Fitting a nanobody to an acidic face of thioredoxin

A protein surface crowded with carboxylates poses a chemical problem. These groups are well solvated, and a binder that covers them must replace the water it displaces with hydrogen bonds or opposite charges. The site considered here, on the small redox protein thioredoxin, combines such an acidic stretch with a tryptophan and a few other nonpolar side chains. The binder is a nanobody of 122 residues.

The target sequence is: MPKFLKNKDEFDTALSDAKAAKKWVVIDFTASWCGPCKMIAPKFEEMEKQFTNVAFYKIDVDDNDEVAEAQGISAMPTFKFFYDGVEEKSKTMKGANEAKLRSTLEEISK

The starting nanobody is: QVQLVESGGGLVQAGGSLRLSCAASGLSFGILFMGWFRQAPGKEREFVAAILSRGRTFYADSVKGRFTISRDNSKNTQYLQMNSLKPEDTAVYYCAARDVQNRNRDIEYFYWGQGTQVTVSS

Structure prediction before any mutation:
């Protein structure tokens, strides 16, 4: 199960750890009150088990509003991708589209 | 003891407006979420709007552009301005809040108000 990053320190550490390991990071920005977020959550967990060369995290926008605001989260779910400590904005995905999320993960896992 | 008290519900003609208020008392911890859910007869409770600790707002697609959530931090009170009301908006509206004690918990662990009826006639 992907770890929830609770604050900015955990967010920064997650990116730093992945950078040292030369791994992509995918972050699911979610909320317990978001229906589409709940529907895709099991698939995100499945993908973590499948794409073991990618670091998977979650951020609850209520619990970690500072990072969610800094990241410009305006819709949920939002999936953001990072490599080498830097956001890859062209891969940001808004909405609960499992096929698109899986396709992006396949692309970065090559 | 945390208590949430809704007010401002009532009967209104389609196209009309209502303003709901939710006053919170007994809050001893930082608030992460304040918001509204609604439940029509025979349906599941659904999310309507939220205002988070830093003032960012979120809305269900069905109410975007018509409803506005706001907050008076000095009174721990939130407001839902409902414009261009439709018969489909008829429901019991529930105020909800979440504090720092309930991080990573589902909505059943939120504080909930008693609900206020909104009825929109055609």
């Amino acid at each position: 199960m992907p770890k929830f990053l609770k604050n900015k320190d955990e967010f920064d550490t997650a990116l730093s750890d992945a950078k040292a390991a030369k791994k992509w990071v995918v972050i699911d920005f979610t909320a317990s009150w978001c229906g589409p977020c709940k529907m895709i959550a099991p698939k995100f967990e499945e993908m973590e088990k499948q794409f073991t060369n990618v670091a998977f995290y979650k951020i609850d926008v209520d619990d970690n509003d500072e990072v969610a605001e800094a990241q410009g989260i305006s819709a949920m779910p939002t999936f953001k991708f990072f490599y080498d400590g830097v956001e890859e904005k062209s891969k940001t995905m808004k909405g609960a589209n499992e096929a698109k999320l899986r396709s992006t993960l396949e692309e970065i896992s090559k | 003891q945390v208590q949430l008290v809704e007010s401002g519900g009532g009967l209104v003609q389609a196209g009309g407006s209502l303003r709901l208020s939710c006053a919170a008392s007994g809050l001893s911890f930082g608030i992460l979420f304040m918001g509204w859910f609604r439940q029509a007869p025979g349906k599941e409770r659904e999310f309507v709007a939220a205002i988070l600790s830093r003032g960012r707002t979120f809305y269900a697609d069905s109410v975007k552009g018509r409803f506005t959530i706001s907050r008076d931090n000095s009174k721990n009170t939130q407001y839902l301005q409902m414009n261009s009301l439709k018969p489909e908006d008829t429901a019991v509206y529930y105020c909800a809040a979440r504090d720092v004690q309930n991080r990573n918990r589902d909505i059943e662990y939120f504080y909930w108000g008693q609900g206020t009826q909104v009825t929109v006639s055609s």

All structures here are predicted, and every verdict on binding comes from scoring those models, not from experiment. Residues are numbered sequentially along each chain, without an antibody numbering scheme.

At the start, binder residues F33, F37, F47, F58, I107 and F110 gather around target W33. Arginines from the binding loops CDR2 and CDR3 face the acids: R54 and R56 lie by target D65 and E69, and R98 by target D60, D62 and D63. Every substitution is in the binder, and each variant is compared with its parent, the best design up to that point.

The first substitution is F110->Y, at a CDR3 position whose ring rests against target W33. Computed binding goes up, and the variant becomes the parent. The tyrosine gives up the W33 contact and hydrogen bonds to target D62. Its hydroxyl probably suits this border between the aromatic and acidic regions, keeping a ring in place while offering the carboxylate a donor.

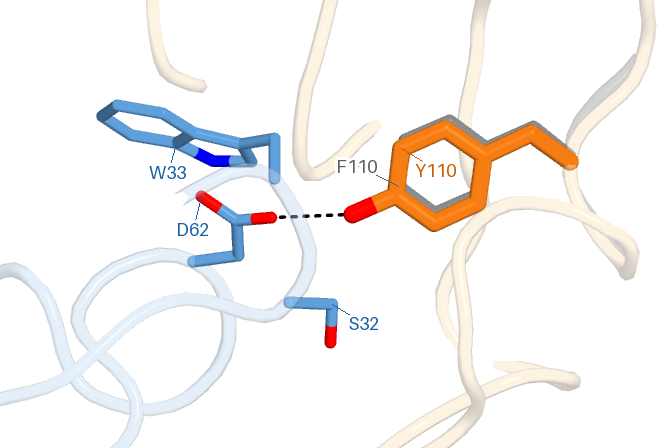
F110->Y beside target S32, W33 and D62, with the old side chain in gray, the new one in orange and target residues in blue. Only one of the repeated predictions is pictured each time, with dashes for its possible hydrogen bonds; only those that persist from model to model count as bonds in the text.

R54->N changes a CDR2 arginine that lies against target D65 and E66 and forms salt bridges with D65 and E69. Computed binding goes down sharply, and no reliable complex is predicted. Asparagine is short and neutral, so it presumably cannot replace either the reach or the charge of arginine along this acidic helix.

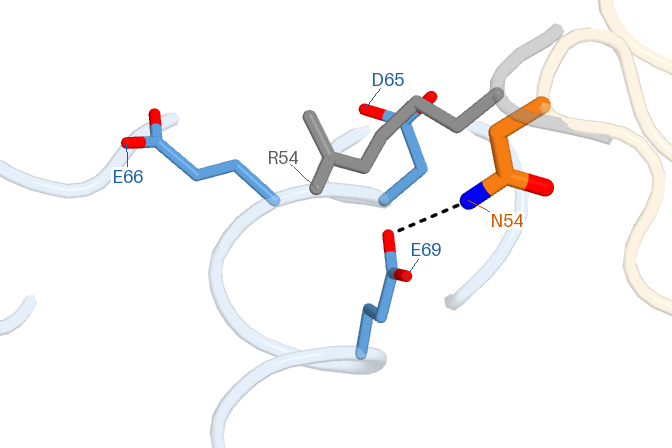
R54->N with target D65, E66 and E69.

In CDR3, N104 touches target F4 and hydrogen bonds through its backbone to D63. With N104->W, computed binding goes down. The tryptophan keeps that bond and lies against target F4, K6 and D63, but in CDR2, R54 loses its salt bridge to E69 and R56 trades D65 for E69. The bulky ring may gain local contact at the price of a poorer fit elsewhere.

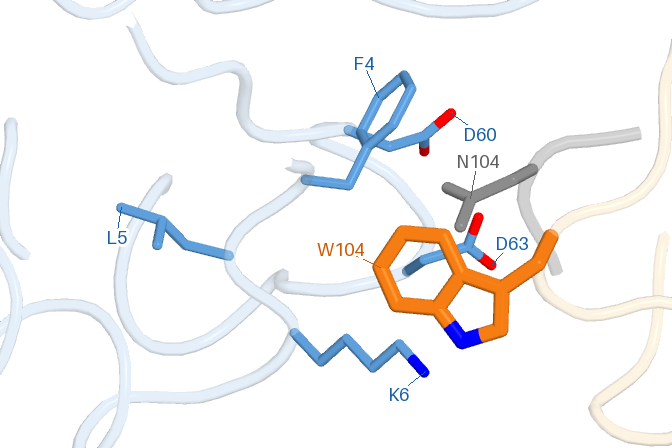
N104->W with target F4, K6, D60 and D63.

Next door, R105->T replaces a residue whose backbone hydrogen bonds to target S32. This variant also goes down in computed binding. Threonine keeps the backbone bond, adds one to target D60 and touches D62 and D63, while the R54 bridge to E69 and the R56 bridge to D65 disappear. Removing a positive charge beside the aspartates probably costs more than the new contacts return.

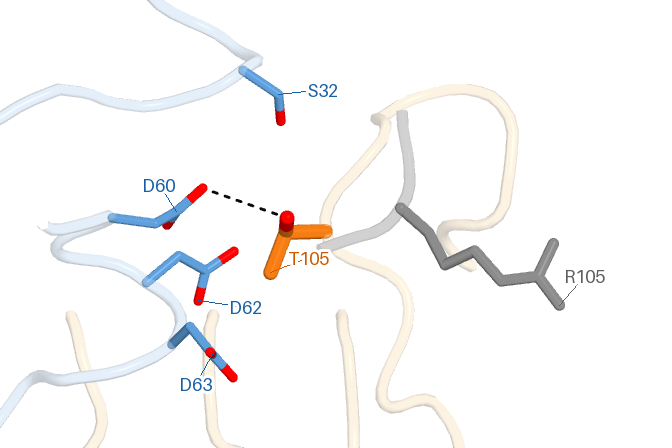
R105->T with target S32, D60, D62 and D63.

D106->L removes a CDR3 aspartate that forms a salt bridge with target K38. Computed binding stays about level, and the parent is retained. Leucine finds no lasting partner, although binder R105 now touches target F4 and D60. The bridge to K38 appears dispensable, as solvent-exposed ion pairs often are.

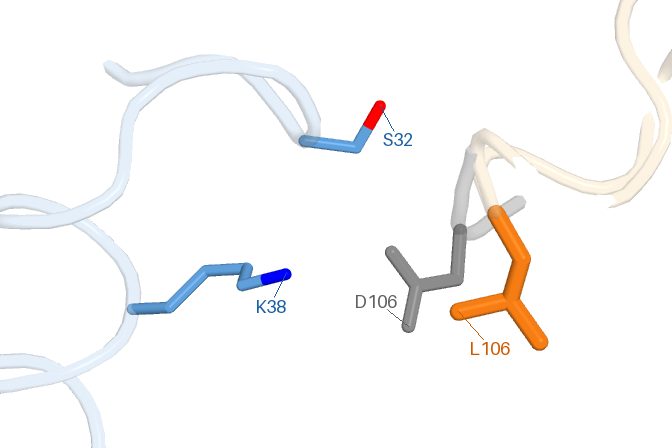
D106->L with target S32 and K38.

D106->H replaces the same partner of target K38 with histidine. This time computed binding goes down steeply. Like leucine, histidine has no persistent target contact, so losing K38 cannot by itself explain the drop. The R54 bridge to E69 and the R56 bridge to D65 are also lost, which suggests a shifted pose, though the contacts do not show why histidine would cause it.

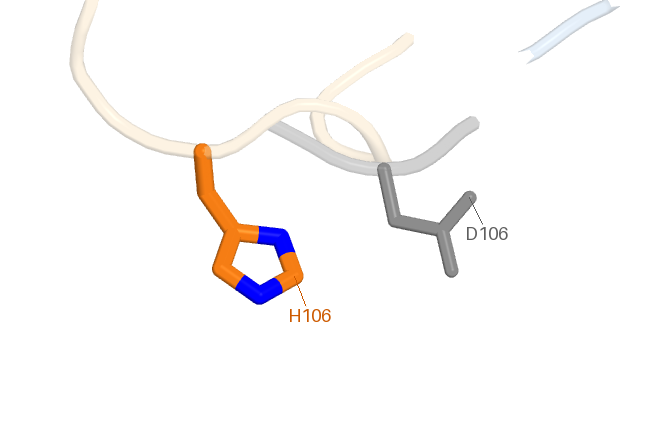
D106->H, with no target residue near enough to be drawn.

The next variant combines L32->M, F58->Y and Y110->S. In the parent, L32 of CDR1 touches target D62, F58 of CDR2 lies against W33, S74 and M76, and Y110 hydrogen bonds to D62. Computed binding goes far down, leaving no trustworthy model of the complex. Serine may be too short to reach D62, or a hydroxyl at position 58 may fit badly, but the effects cannot be separated.

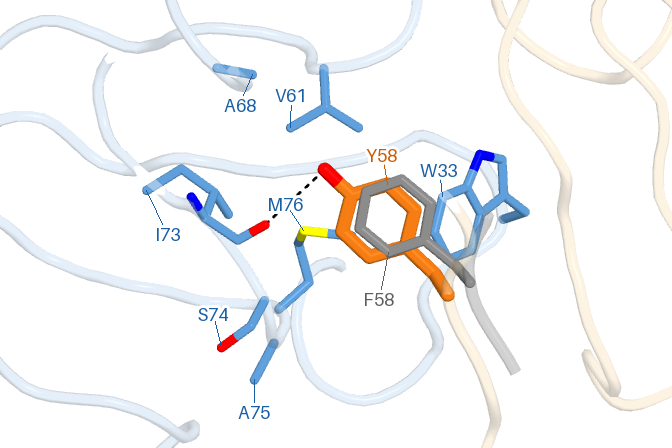
F58->Y, one of the substitutions in this variant, with target W33, S74 and M76.

N104->D returns to the asparagine that touches target F4 and makes a backbone hydrogen bond to D63. Computed binding goes up, and this variant, which retains Y110, is the new parent. The aspartate itself has no steady hold on the target. Instead, binder R105 comes against target F4 and D60, and framework residue A50 against W33. The benefit is probably indirect, perhaps a loop shape that lets R105 pair with the target's aspartates.

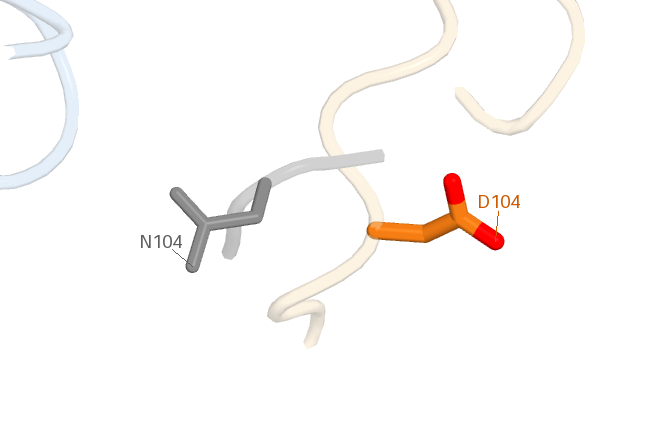
N104->D, with no target residue within drawing distance.

L52->F enlarges a CDR2 leucine that sits against target V61 and D65. The result is a large step down in computed binding, with no dependable docking arrangement. A likely reason is steric: the space against the target appears to accept a branched aliphatic side chain but not a broad, rigid ring.

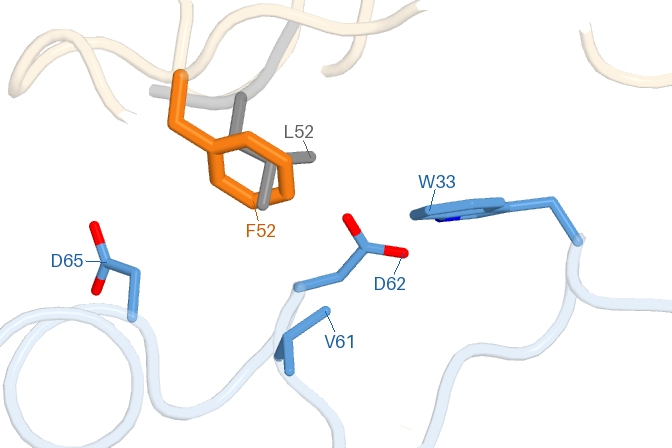
L52->F with target W33, V61, D62 and D65.

R98, at the base of CDR3, forms salt bridges with target D62 and D63. On making R98->Y, computed binding goes down heavily and the prediction fails to settle on a complex. Tyrosine can donate a hydrogen bond, but clustered carboxylates probably need the positive charge and spread of donors that a guanidinium group supplies.

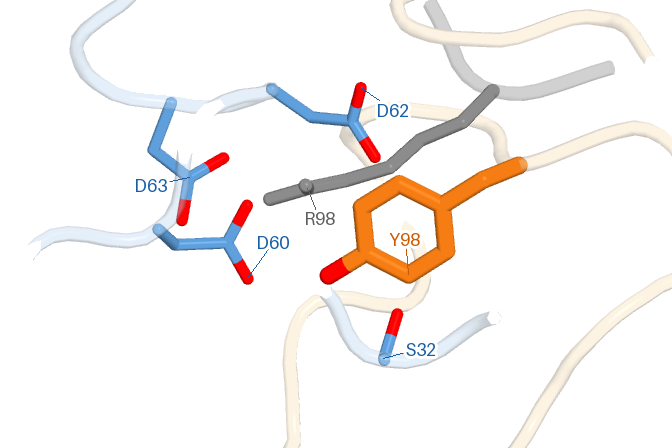
R98->Y with target S32, D60, D62 and D63.

R105->S alters an arginine that, in the present parent, forms salt bridges with target D60 and D63, touches F4 and keeps its backbone bond to S32. Computed binding goes down by a wide margin, and the nanobody cannot be placed with confidence. As with threonine, a small hydroxyl side chain seems a poor replacement for a long cation. The larger loss may reflect the greater role R105 has in this parent.

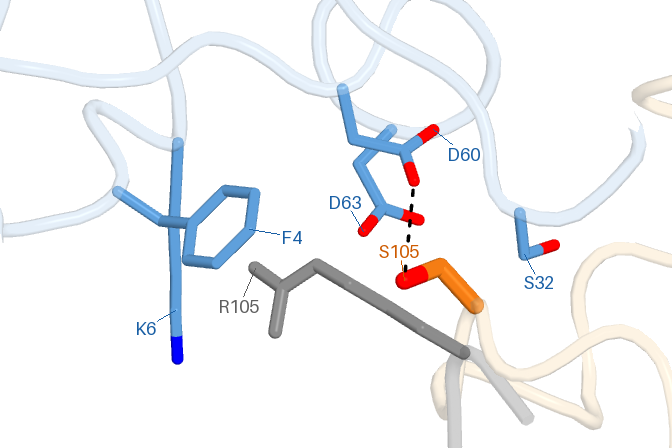
R105->S with target F4, S32, D60 and D63.

R56->N shortens a CDR2 residue that forms a salt bridge with target D65, lies against E69 and hydrogen bonds to the backbone of I73. Down goes computed binding. Asparagine keeps only the E69 contact, and new hydrogen bonds to D65 from binder S53 and the R54 backbone do not make up the difference. Arginine probably serves well because it reaches both a carboxylate and the target's main chain.

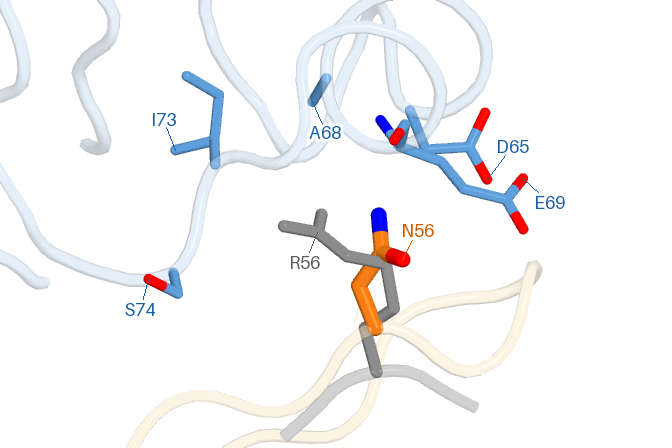
R56->N with target D65, E69 and I73.

Another variant makes R56->Y, R98->K and R103->D together. R56 engages target D65, E69 and I73, R98 pairs with D62 and D63, and R103 in CDR3 only grazes D63. Computed binding goes down markedly. Y56 retains the E69 contact and the I73 backbone bond but loses D65, K98 pairs only with D63, and D103 has no regular partner. Less positive charge against an acidic surface is a plausible cause, though no single substitution can be blamed.

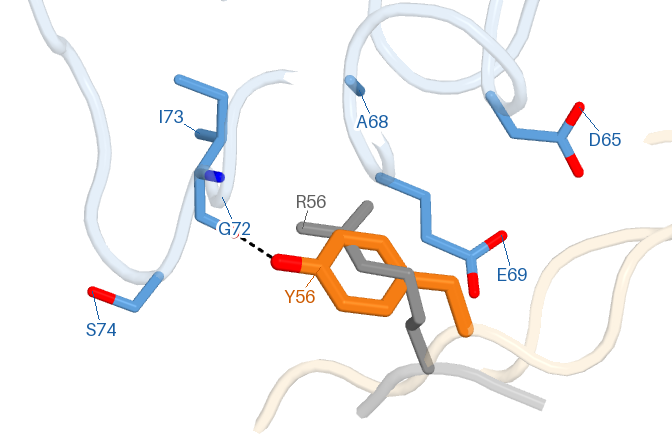
R56->Y, from this combination, with target D65, E69 and I73.

G30->D adds a side chain at a CDR1 position with no sustained target contact. Computed binding goes up, so D30 joins Y110 and D104 in the parent. The aspartate does not engage the target either, and the contacts leave the gain unexplained. Replacing glycine may restrict the loop's flexibility.

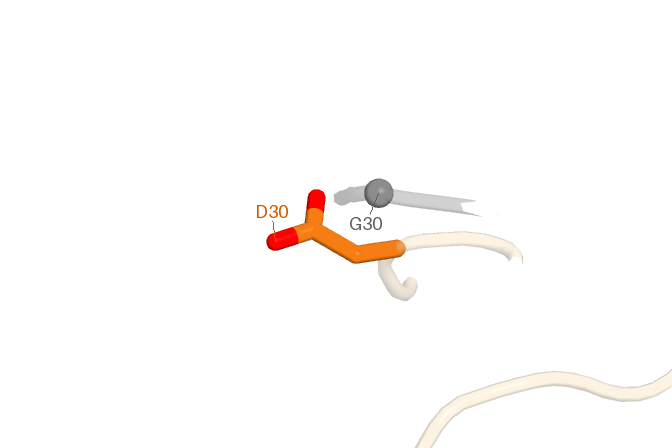
G30->D, with no target residue close enough to appear.

L52->F is now combined with D106->E and Y110->Q. In this parent, L52 rests on target V61 and D65, D106 only brushes S32, and Y110 hydrogen bonds to S32 and D62. Computed binding goes a long way down, with no credible complex. Since L52->F alone has the same effect in the preceding parent, it may be sufficient here, and little can be learned about the other two.

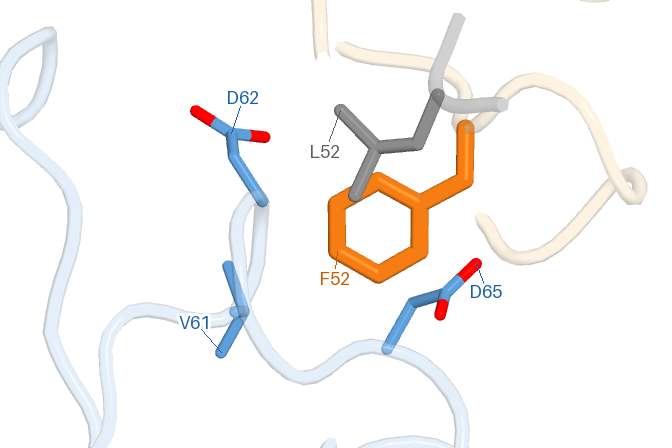
L52->F, in this combination, with target V61, D62 and D65.

V100->S changes a CDR3 valine that makes no lasting contact with the target. Here computed binding goes down. Serine makes none either, and the only new contact is binder R98 resting against target D62, which does not account for the loss. Valine may help support the loop from within.

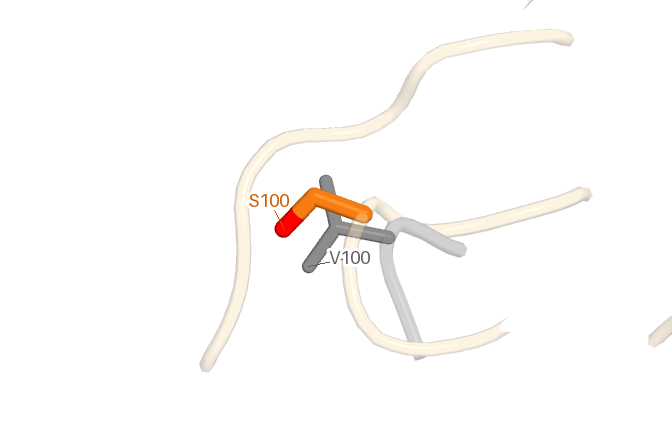
V100->S, with no target residue in range to be drawn.

L52->W puts tryptophan in place of the leucine against target V61 and D65. Once more, computed binding goes down drastically and no convincing pose emerges. Together with the phenylalanine result, this supports the inference that there is too little room here for an aromatic ring.

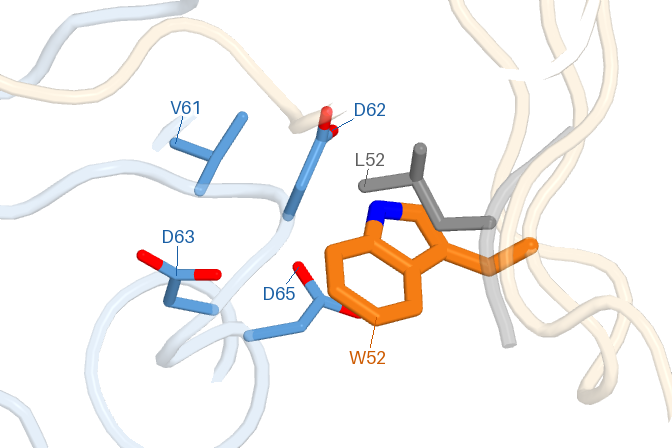
L52->W with target V61, D62, D63 and D65.

A further variant joins F29->S in CDR1, S53->G in CDR2 and Y109->S in CDR3, none of which steadily touches the target in the parent. Computed binding goes up, and all three are kept. The new residues also stay clear of the target, while binder L32 gains a contact with target D63. Smaller side chains may let the loops settle differently, but the gain belongs to the set as a whole.

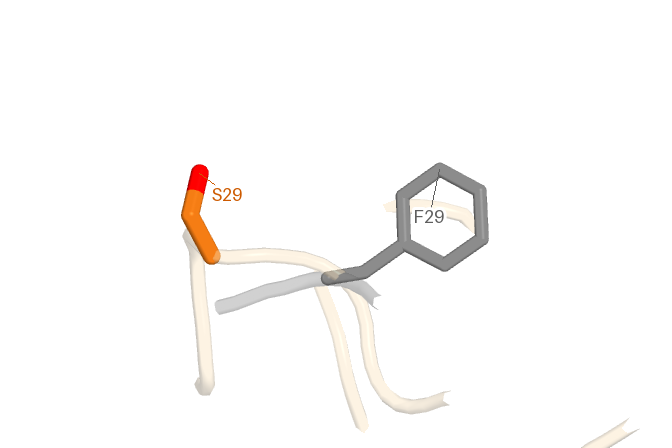
F29->S, one member of this set, with no target residue nearby to draw.

This variant is the best design overall. It carries F29->S, G30->D, S53->G, N104->D, Y109->S and F110->Y, its interface is predicted with confidence, and its computed binding is far above that of the starting nanobody.

Its sequence is: QVQLVESGGGLVQAGGSLRLSCAASGLSSDILFMGWFRQAPGKEREFVAAILGRGRTFYADSVKGRFTISRDNSKNTQYLQMNSLKPEDTAVYYCAARDVQNRDRDIESYYWGQGTQVTVSS

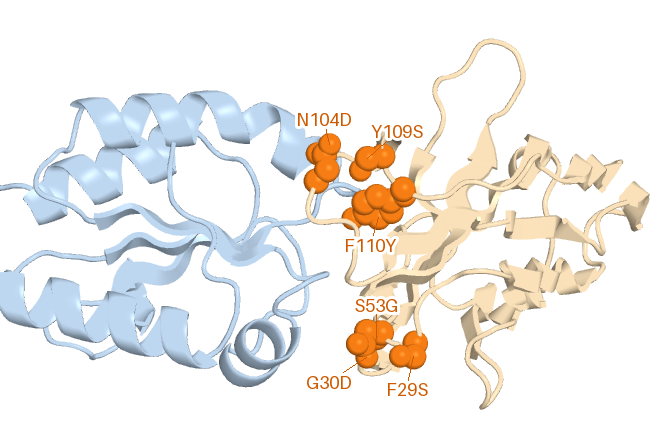
The final complex, with the target in pale blue, the binder in pale orange and the side chains that differ from the start as orange spheres.

For this target, the predictions favor a nonpolar cradle beside a set of long, positive side chains. Binder F33, F37, F47, F58 and I107 surround target W33, although their individual contributions are untested. Arginines at 98 and 105 meet the cluster of target D60, D62 and D63, while those at 54 and 56 pair with E69 and D65. Position 52 is best served, among the residues tried, by leucine against target V61, and position 110 by tyrosine, which hydrogen bonds to S32 and D62.

The models disfavor neutral replacements for those arginines, aromatic rings at 52, tryptophan at 104, histidine at 106 and serine in place of V100. A salt bridge to target K38 seems optional. With the main contacts preserved, the predictions favor adjusting the supporting loop positions, as with aspartate at 30 and 104 and the combined smaller residues at 29, 53 and 109, none of which needs to touch the target.